# Editing an antibody Fv against Veg protein

The target is Veg protein from Bacillota, possibly a single domain of it: MEKIRTLASIKKDIEGHIGERVTLKANGGRRKVLVNNGVLESVYPSIFVVRLDTDTQRTVTYSYSDVLTKTVQLVYIG

The starting design is an antibody Fv: VH: QVQLVQSGAEVKKPGASVKVSCKASGYTFTDDSINWVRQAPGQGLEWMGEIEPGSGETYYDEKFQGRVTMTRDTSISTAYMELSRLRSDDTAVYYCARLGGTGQFTLDYWGQGTTVTVSS VL: DIQMTQSPSFLSASVGDRVTITCRASQSVLSFLAWYQQKPEKAPKRLIYKIFFLASGVPSRFSGSGSGTEFTLTISSLQPEDFATYYCQQYYSDPLTFGQGTKLEIK

The predicted pose of the binder on its target:
């Protein structure tokens, strides 16, 4: 099933998962890849915030553009 | 408190080599790569290369390939950069910097710099 | 290699001014763009990563914007301690490359 993704549709999808656990796989540039687990904590007009499992005083922030370009991929772990 | 402390200033003649050290503290040394960046007087920043301290793997800018060697000693949390066949245009401040990994991969902590002067 | 070109190379402004520095990449760097501040005889200090996220401890008067190939650093109200040289840097591909720098002088 092919999907057409827009920033609005990505934001709507992410909003539906606030409070859920997520795995983030992010392109870090160059040869760098990040894999992190956390909780989708909050959403804002152009960005969203995930609180990390490994250090709950730390958050990571990504834009909906990052999801659109697949610079970050989210997998919800229910 | 992450800290990178570099060795002291060096004065060298053309054709010699220099080895700069960078001692890391305040984090697990093998978790984050160490990058080397130099700055000639009055000039901008120039990336030289990177070492992954865990594996020892290195990646060099092509303009330094063949003259630069980056190593580390994990037992004392220290990275090294050696530049050989020095020329006067290698006169610069040499910095080590940590490539911070948590979601960012940017140069988040820098050493104080090591001045290397190459003159006849 | 990805070339990073900053504009202007030199900038003179007064305390309280809004200052904008631009950075252009020779090809898209996606969102892998950082800004550094360097004061005389000091190591650079990271200001911004991923185009617009402030590093810890960086005052909110600093902001970043842009995408792909065109990026800006803005200081909304210039303070005396902002007198420094500013560098953009791409971290999309090796080799890491920096802009040539923008020296900001206080009038």
């Amino acid at each position: 099933m092919e999907k057409i993704r827009t920033l609005a549709s990505i934001k709507k999808d992410i909003e539906g998962h606030i409070g859920e656990r997520v795995t983030l796989k992010a392109n870090g540039g160059r040869r760098k890849v990040l894999v992190n687990n956390g909780v989708l904590e909050s959403v804002y007009p152009s960005i969203f915030v995930v609180r990390l499992d490994t250090d709950t005083q730390r958050t990571v922030t990504y834009s909906y553009s990052d999801v659109l370009t697949k610079t970050v991929q989210l997998v919800y772990i229910g | 408190q992450v800290q990178l402390v570099q060795s002291g200033a060096e004065v060298k003649k053309p054709g010699a080599s220099v080895k700069v050290s960078c001692k890391a503290s305040g984090y697990t040394f093998t978790d984050d790569s160490i990058n080397w960046v130099r700055q000639a007087p009055g000039q901008g920043l120039e990336w030289m290369g990177e070492i992954e301290p865990g594996s020892g793997e290195t990646y060099y800018d092509e303009k330094f390939q063949g003259r630069v060697t980056m190593t580390r000693d994990t037992s004392i949390s220290t990275a090294y950069m050696e530049l050989s066949r020095l020329r006067s245009d290698d006169t610069a401040v040499y910095y080590c910097a940590r490539l911070g990994g948590t979601g960012q991969f940017t140069l988040d902590y820098w050493g104080q710099g090591t001045t290397v002067t190459v003159s006849s | 290699d990805i070339q990073m070109t900053q504009s202007p190379s030199f900038l003179s402004a007064s305390v309280g001014d809004r200052v904008t520095i631009t950075c252009r990449a020779s090809q898209s760097v996606l969102s892998f763009l950082a800004w550094y501040q360097q004061k005389p005889e000091k190591a650079p200090k990271r200001l911004i990563y991923k185009i617009f996220f402030l590093a810890s401890g960086v005052p909110s008067r600093f902001s970043g914007s842009g995408s792909g190939t065109e990026f800006t650093l803005t200081i909304s109200s210039l303070q005396p301690e902002d007198f420094a040289t500013y560098y953009c840097q791409q971290y999309y591909s090796d080799p890491l490359t920096f802009g040539q720098g923008t020296k900001l002088e206080i009038k």

All structures, and all judgments of whether binding rises, falls or holds, are computed rather than measured. Numbering is sequential along each chain, not by an antibody scheme.

The Fv sits around the target's basic stretch R30, R31 and K32. Heavy-chain E50 forms salt bridges with that whole stretch, heavy-chain E52 with K32, and light-chain D94 with R30 and R31. Light-chain F32 covers target N27, G28, G29 and T71, while light-chain K50 pairs with target D66.

## Round 1: heavy-chain L99E/T102D

In CDR-H3, L99 rests against target K32, and T102 grazes target L52 and R58. The predicted effect of L99E/T102D is stronger binding, and both edits carry forward.

E99 forms salt bridges with target R30 and K32, while D102 only brushes target T59 and V60. Heavy-chain D32 and G101 now engage target R58, though heavy-chain R98 brings a like charge near it and heavy-chain E52 releases target K32. Charge pairing plausibly helps, but neither edit is isolated.

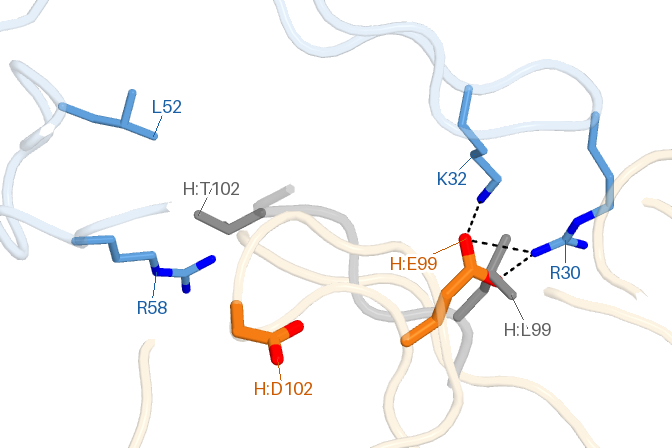
Heavy-chain L99E/T102D, with old side chains gray, new ones orange, and target R30, K32, L52 and R58 blue. Throughout, dashed lines are the polar contacts of just the one model drawn; the text goes by what most predictions agree on, which may be fewer bonds.

## Round 2: heavy-chain E99I/Q104E

E99 bridges target R30 and K32, and Q104 hydrogen-bonds to the backbone of target T61. Set against the running best, this variant is a weaker binder in the model.

I99 merely packs against K32, and E104 has no steady partner. Either lost polar interaction could be responsible.

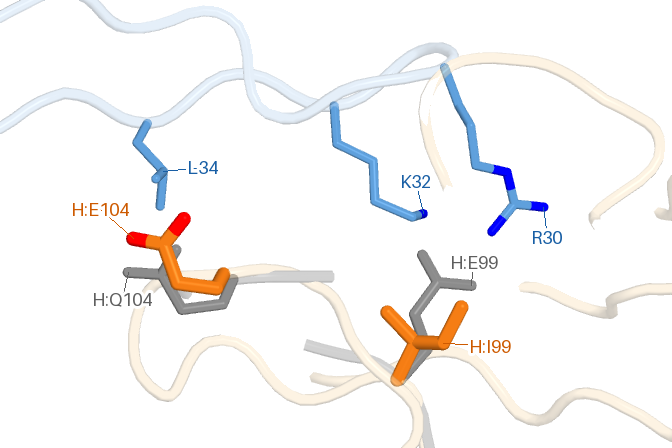
Heavy-chain E99I/Q104E near target R30, K32 and L34, with the old binder overlaid on the new pose.

## Round 3: heavy-chain G103L, light-chain F53H

G103 in CDR-H3 skims target L34, V60 and Y62; F53 in CDR-L2 lies against target I47, T61, Y62 and S63. The variant gains predicted affinity and becomes the running best.

L103 packs against target L34, R58 and V60, while H53 retains Y62 and S63. Heavy-chain E52 picks up target R31, and light-chain F52 meets target S63. Leucine may fill a hydrophobic gap, although the edits share the credit.

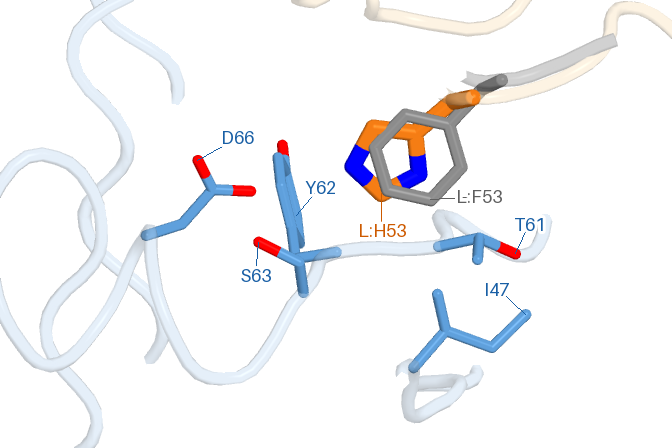
Light-chain F53H beside target I47, T61, Y62, S63 and D66.

## Round 4: heavy-chain S33K, light-chain Y49L

S33 in CDR-H1 lightly touches target K32, as framework Y49 does target T61. With these edits, the binder is expected to bind far less avidly.

No reliable pose emerges. Repulsion between lysines is conceivable, but there are no contacts to confirm it.

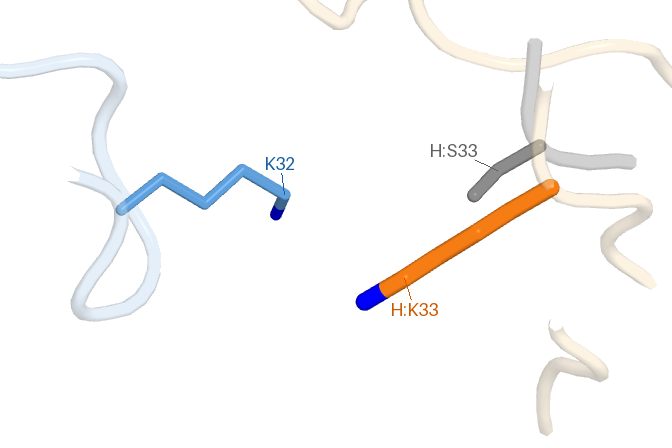
Heavy-chain S33K with target K32.

## Round 5: heavy-chain E52W, light-chain F52T

E52 in CDR-H2 pairs with target R31, and F52 in CDR-L2 leans on target S63. The modelled variant engages the target far less strongly than the running best does.

W52 packs against target K32, T52 finds no lasting contact, and packing on target R58 and Y62 is reduced. Losing the charge, the phenyl ring or both may be the cause.

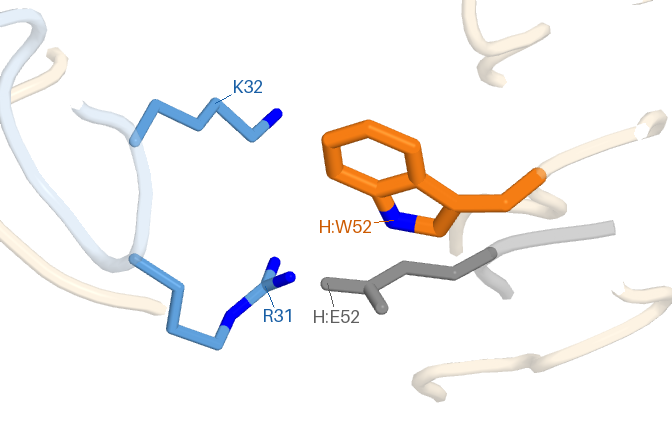
Heavy-chain E52W beside target R31 and K32.

## Round 6: light-chain S31F/D94E

S31 in CDR-L1 grazes target D66, and D94 in CDR-L3 bridges target R30 and R31. After S31F/D94E, the binder shows a computed loss in affinity.

F31 reaches target T69. E94 still packs against R30 but bridges only R31, suggesting that the shorter acid fits better, though F31 may also contribute.

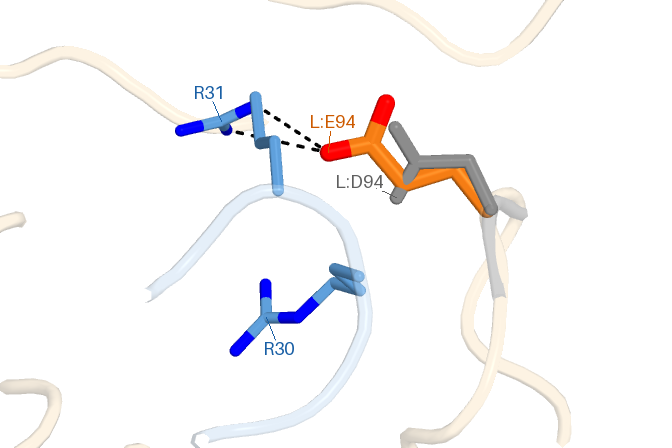
Light-chain D94E beside target R30 and R31.

## Round 7: heavy-chain G101E

G101 in CDR-H3 hydrogen-bonds through its backbone to target R58. The predicted effect of G101E is that binding gets weaker.

E101 loses that bond and scarcely touches R58, despite the opposite charge. The loop probably benefits from glycine's small size or backbone freedom.

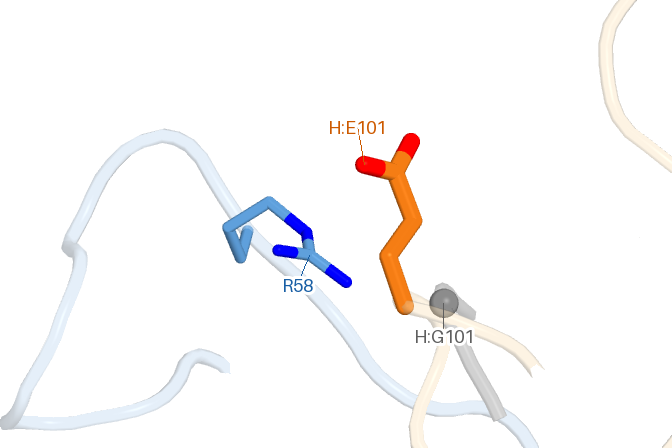
Heavy-chain G101E beside target R58.

## Round 8: heavy-chain N35E/Y59D

N35 in CDR-H1 brushes target R30, and Y59 in CDR-H2 packs against target R31. Set against the running best, this variant is predicted to be a far weaker binder.

E35 gains a salt bridge to R30, but D59 holds nothing, and heavy-chain E50 and E52 both release R31. Crowded acids or the missing ring may unsettle that arginine.

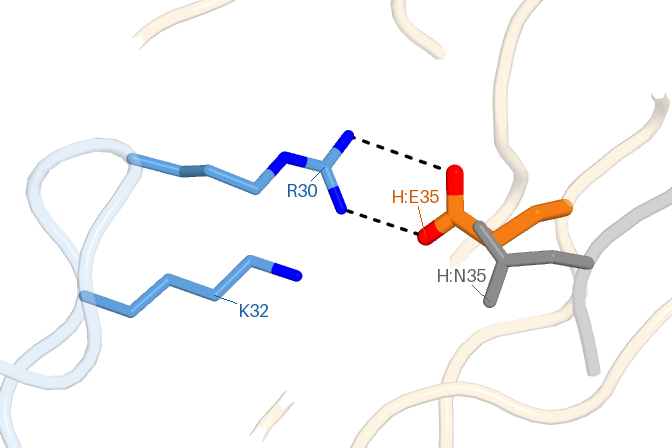
Heavy-chain N35E beside target R30 and K32.

## Round 9: heavy-chain Y59G, light-chain Y91L

Y59 supports target R31, while Y91 in CDR-L3 skims target G28, G29 and R30. The variant loses a great deal of computed affinity.

Its pose is too uncertain to interpret. Both edits remove an aromatic ring, and either could matter.

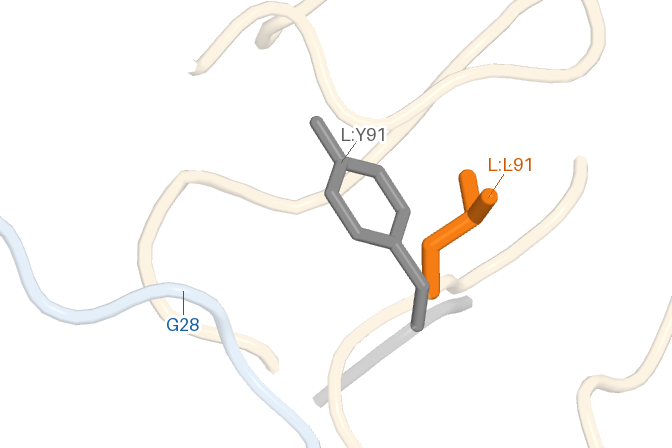
Light-chain Y91L with target G28.

## Round 10: light-chain F52D

F52 rests on target S63. With F52D, the binder is expected to bind much less avidly.

D52 makes no stable contact. Light-chain H53 also leaves target Y62, and heavy-chain E52 and Q104 lose their bonds to target R31 and T61, respectively. The ring apparently helps seat the whole Fv, consistent with round 5.

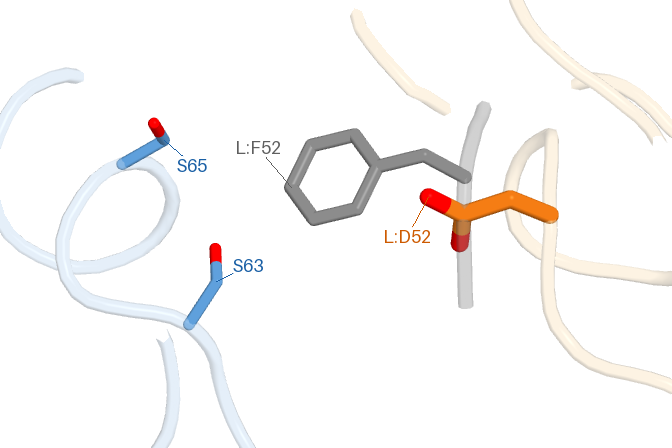
Light-chain F52D near target S63 and S65.

## Round 11: light-chain F32N

F32 in CDR-L1 covers target N27, G28 and G29. In the model, the variant engages the target less strongly than the running best does.

N32 only grazes that stretch. Glycines leave backbone exposed, which a broad ring probably covers better than a small amide.

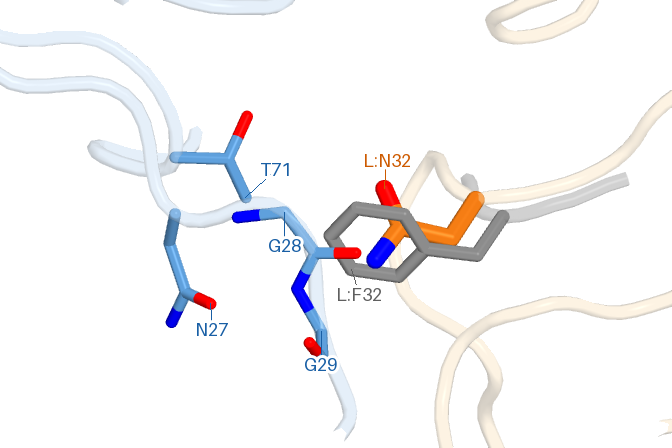
Light-chain F32N near target N27, G28, G29 and T71.

## Round 12: light-chain S31T/Y91H

S31 lightly contacts target D66, and Y91 skims target G28 through R30. After these edits, the binder shows predicted parity with the running best, so neither is kept.

T31 remains marginal, while H91 hydrogen-bonds to the backbone of G28. The cost of burying a polar group may offset that bond.

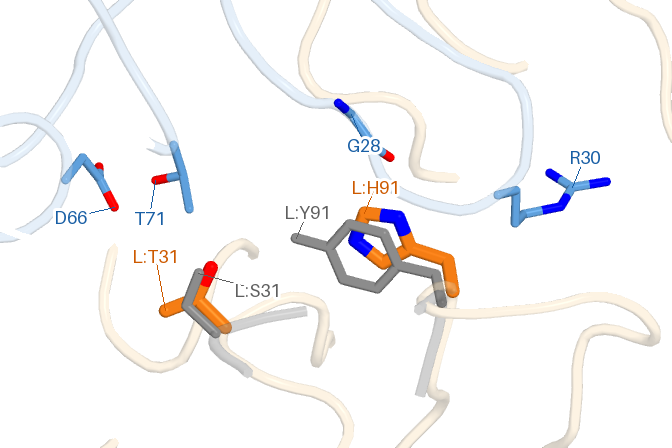
Light-chain S31T/Y91H near target G28, R30, D66 and T71.

## Round 13: heavy-chain E50Y/D102N

E50 in CDR-H2 bridges target R30, R31 and K32; D102 brushes target R58, T59 and V60. The computed effect of E50Y/D102N is much weaker binding.

No dependable pose results. Losing the central acid E50 is the natural suspect, but its effect is not isolated.

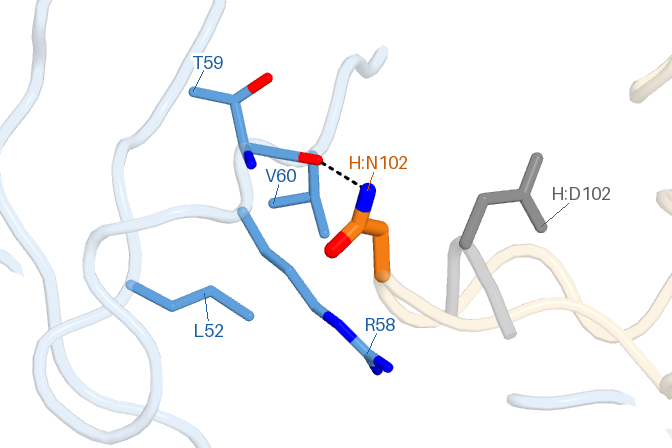
Heavy-chain D102N with target L52, R58, T59 and V60.

## Round 14: light-chain S31Y/S93N

S31 grazes target D66, and S93 in CDR-L3 grazes target R30. Compared with the running best, the variant is a far weaker binder by computation.

Y31 packs against target T71 and N93 stays peripheral, but heavy-chain D32 loses target R58, and heavy-chain L103 loses target L34 and R58. Bulk at position 31 may shift the Fv, which would also fit round 6.

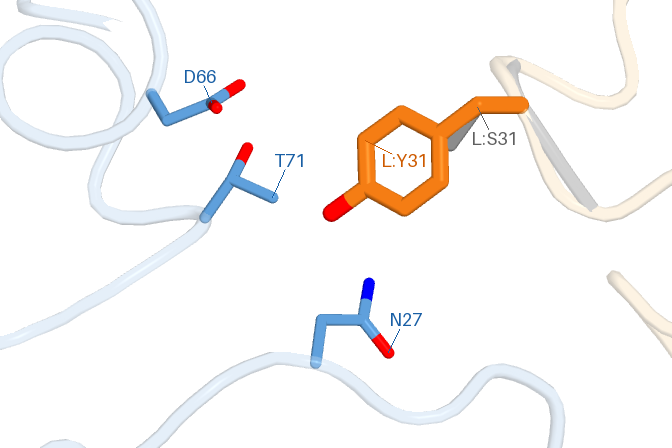
Light-chain S31Y near target N27, D66 and T71, with the old binder overlaid on the new pose.

## Round 15: light-chain F32Y

F32 lies across target N27, G28 and G29. The variant keeps its predicted affinity and is not carried forward.

Y32 preserves the packing and adds a hydrogen bond to the backbone of N27. Together with round 11, this suggests that the ring is what counts.

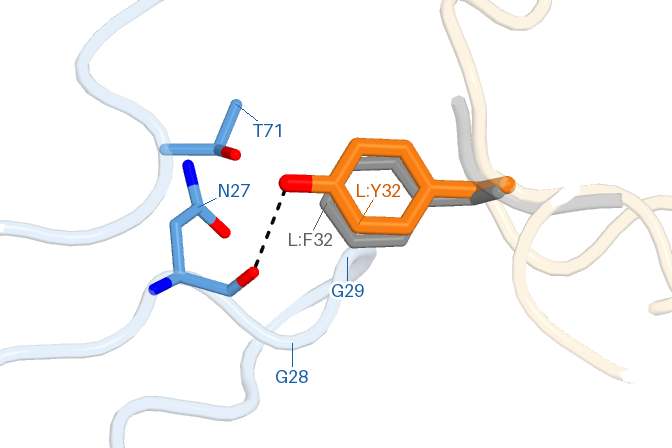
Light-chain F32Y near target N27, G28, G29 and T71.

## Round 16: heavy-chain G101D, light-chain K50H

The G101 backbone bonds to target R58, and K50 in CDR-L2 pairs with target D66. With these edits, the model suggests, the binder may well bind less avidly.

D101 keeps the backbone bond, though other heavy-chain contacts with R58 lapse. H50 packs against target Y62 and trades the salt bridge for a hydrogen bond. Either a stiffer loop or the lost charge could explain the drop.

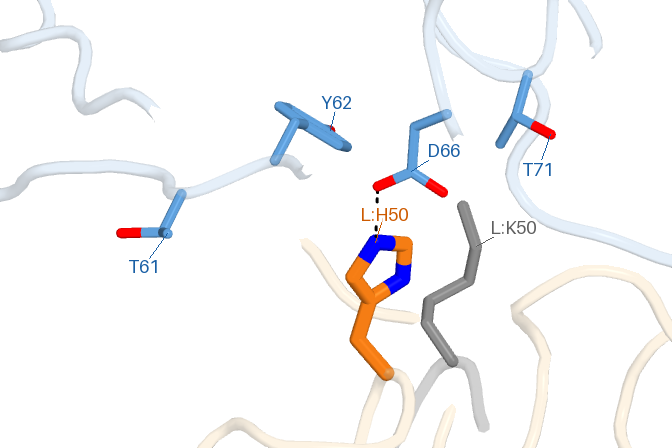
Light-chain K50H near target T61, Y62, D66 and T71.

## Round 17: heavy-chain E99D, light-chain H53D

E99 bridges target R30 and K32, and H53 rests on target Y62 and S63. The modelled variant engages the target less strongly than the running best does.

D99 keeps its bridges, but D53 loses steady contact. Some hydrogen bonds appear elsewhere, while heavy-chain contacts with target R58 and L34 are lost. The shorter acid may tug CDR-H3, or the missing ring may matter.

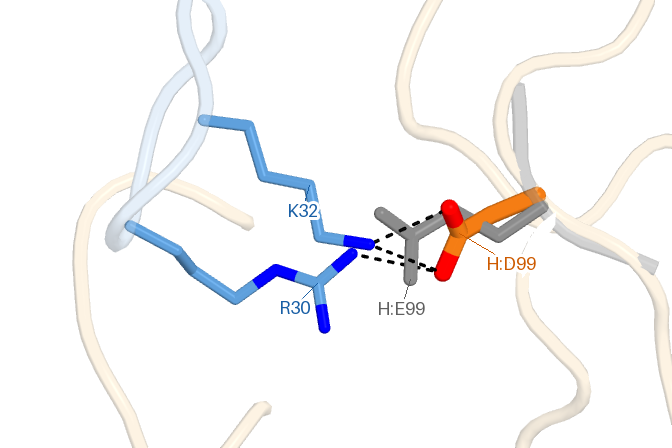
Heavy-chain E99D near target R30 and K32, with the old binder overlaid on the new pose.

## Round 18: light-chain Y91F

Y91 lightly touches target G28, G29 and R30. After Y91F, the binder shows a predicted gain in affinity, and the edit is kept.

F91 touches the same residues just as lightly, so the contacts do not explain the gain.

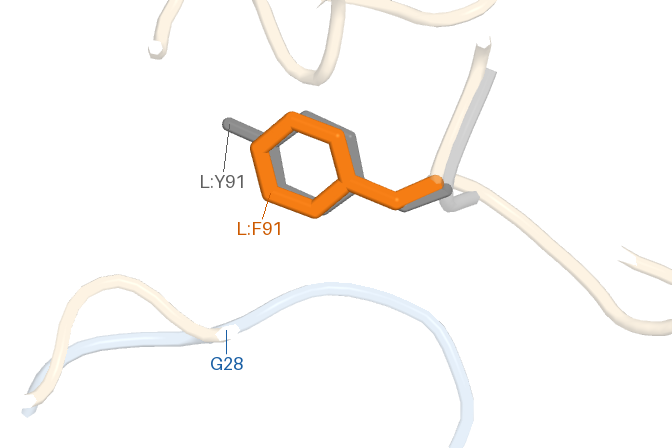
Light-chain Y91F beside target G28.

## The overall best design

The best design carries heavy-chain L99E/T102D/G103L and light-chain F53H/Y91F: VH: QVQLVQSGAEVKKPGASVKVSCKASGYTFTDDSINWVRQAPGQGLEWMGEIEPGSGETYYDEKFQGRVTMTRDTSISTAYMELSRLRSDDTAVYYCAREGGDLQFTLDYWGQGTTVTVSS VL: DIQMTQSPSFLSASVGDRVTITCRASQSVLSFLAWYQQKPEKAPKRLIYKIFHLASGVPSRFSGSGSGTEFTLTISSLQPEDFATYYCQQFYSDPLTFGQGTKLEIK

It is predicted to bind far better than the start, with moderate confidence in the modelled interface.

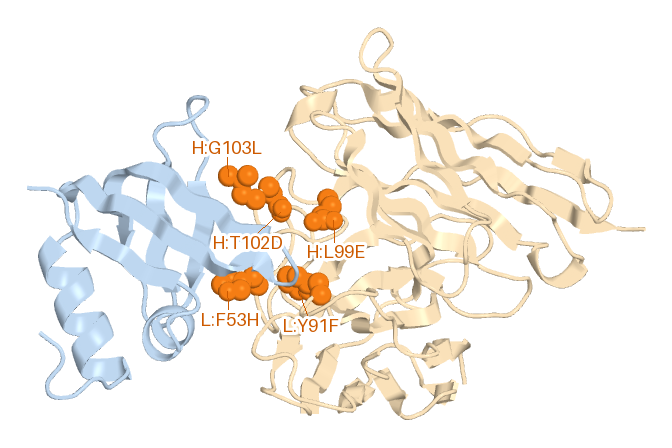
The final complex, with the target pale blue, the binder pale orange and side chains that differ from the start as orange spheres.

## What this target wants

The predictions favor well-placed acids around target R30, R31 and K32: glutamates at heavy-chain 50, 52 and 99 and aspartate at light-chain 94, supported by the rings of heavy-chain Y59 and F105. In CDR-H3, they favor glycine at 101 beside target R58 and leucine at 103 against target L34 and V60.

On the light chain, they favor an aromatic ring at 32 over the target's glycines, phenylalanine at 52 and 91, histidine at 53, and lysine at 50 opposite target D66. Only the preferences at heavy-chain 101 and light-chain 32, 52 and 91 rest on single edits; the others are more tentative.

The predictions argue against bulk at light-chain 31, stripping rings from the interface, and adding acids merely because a basic target residue is near.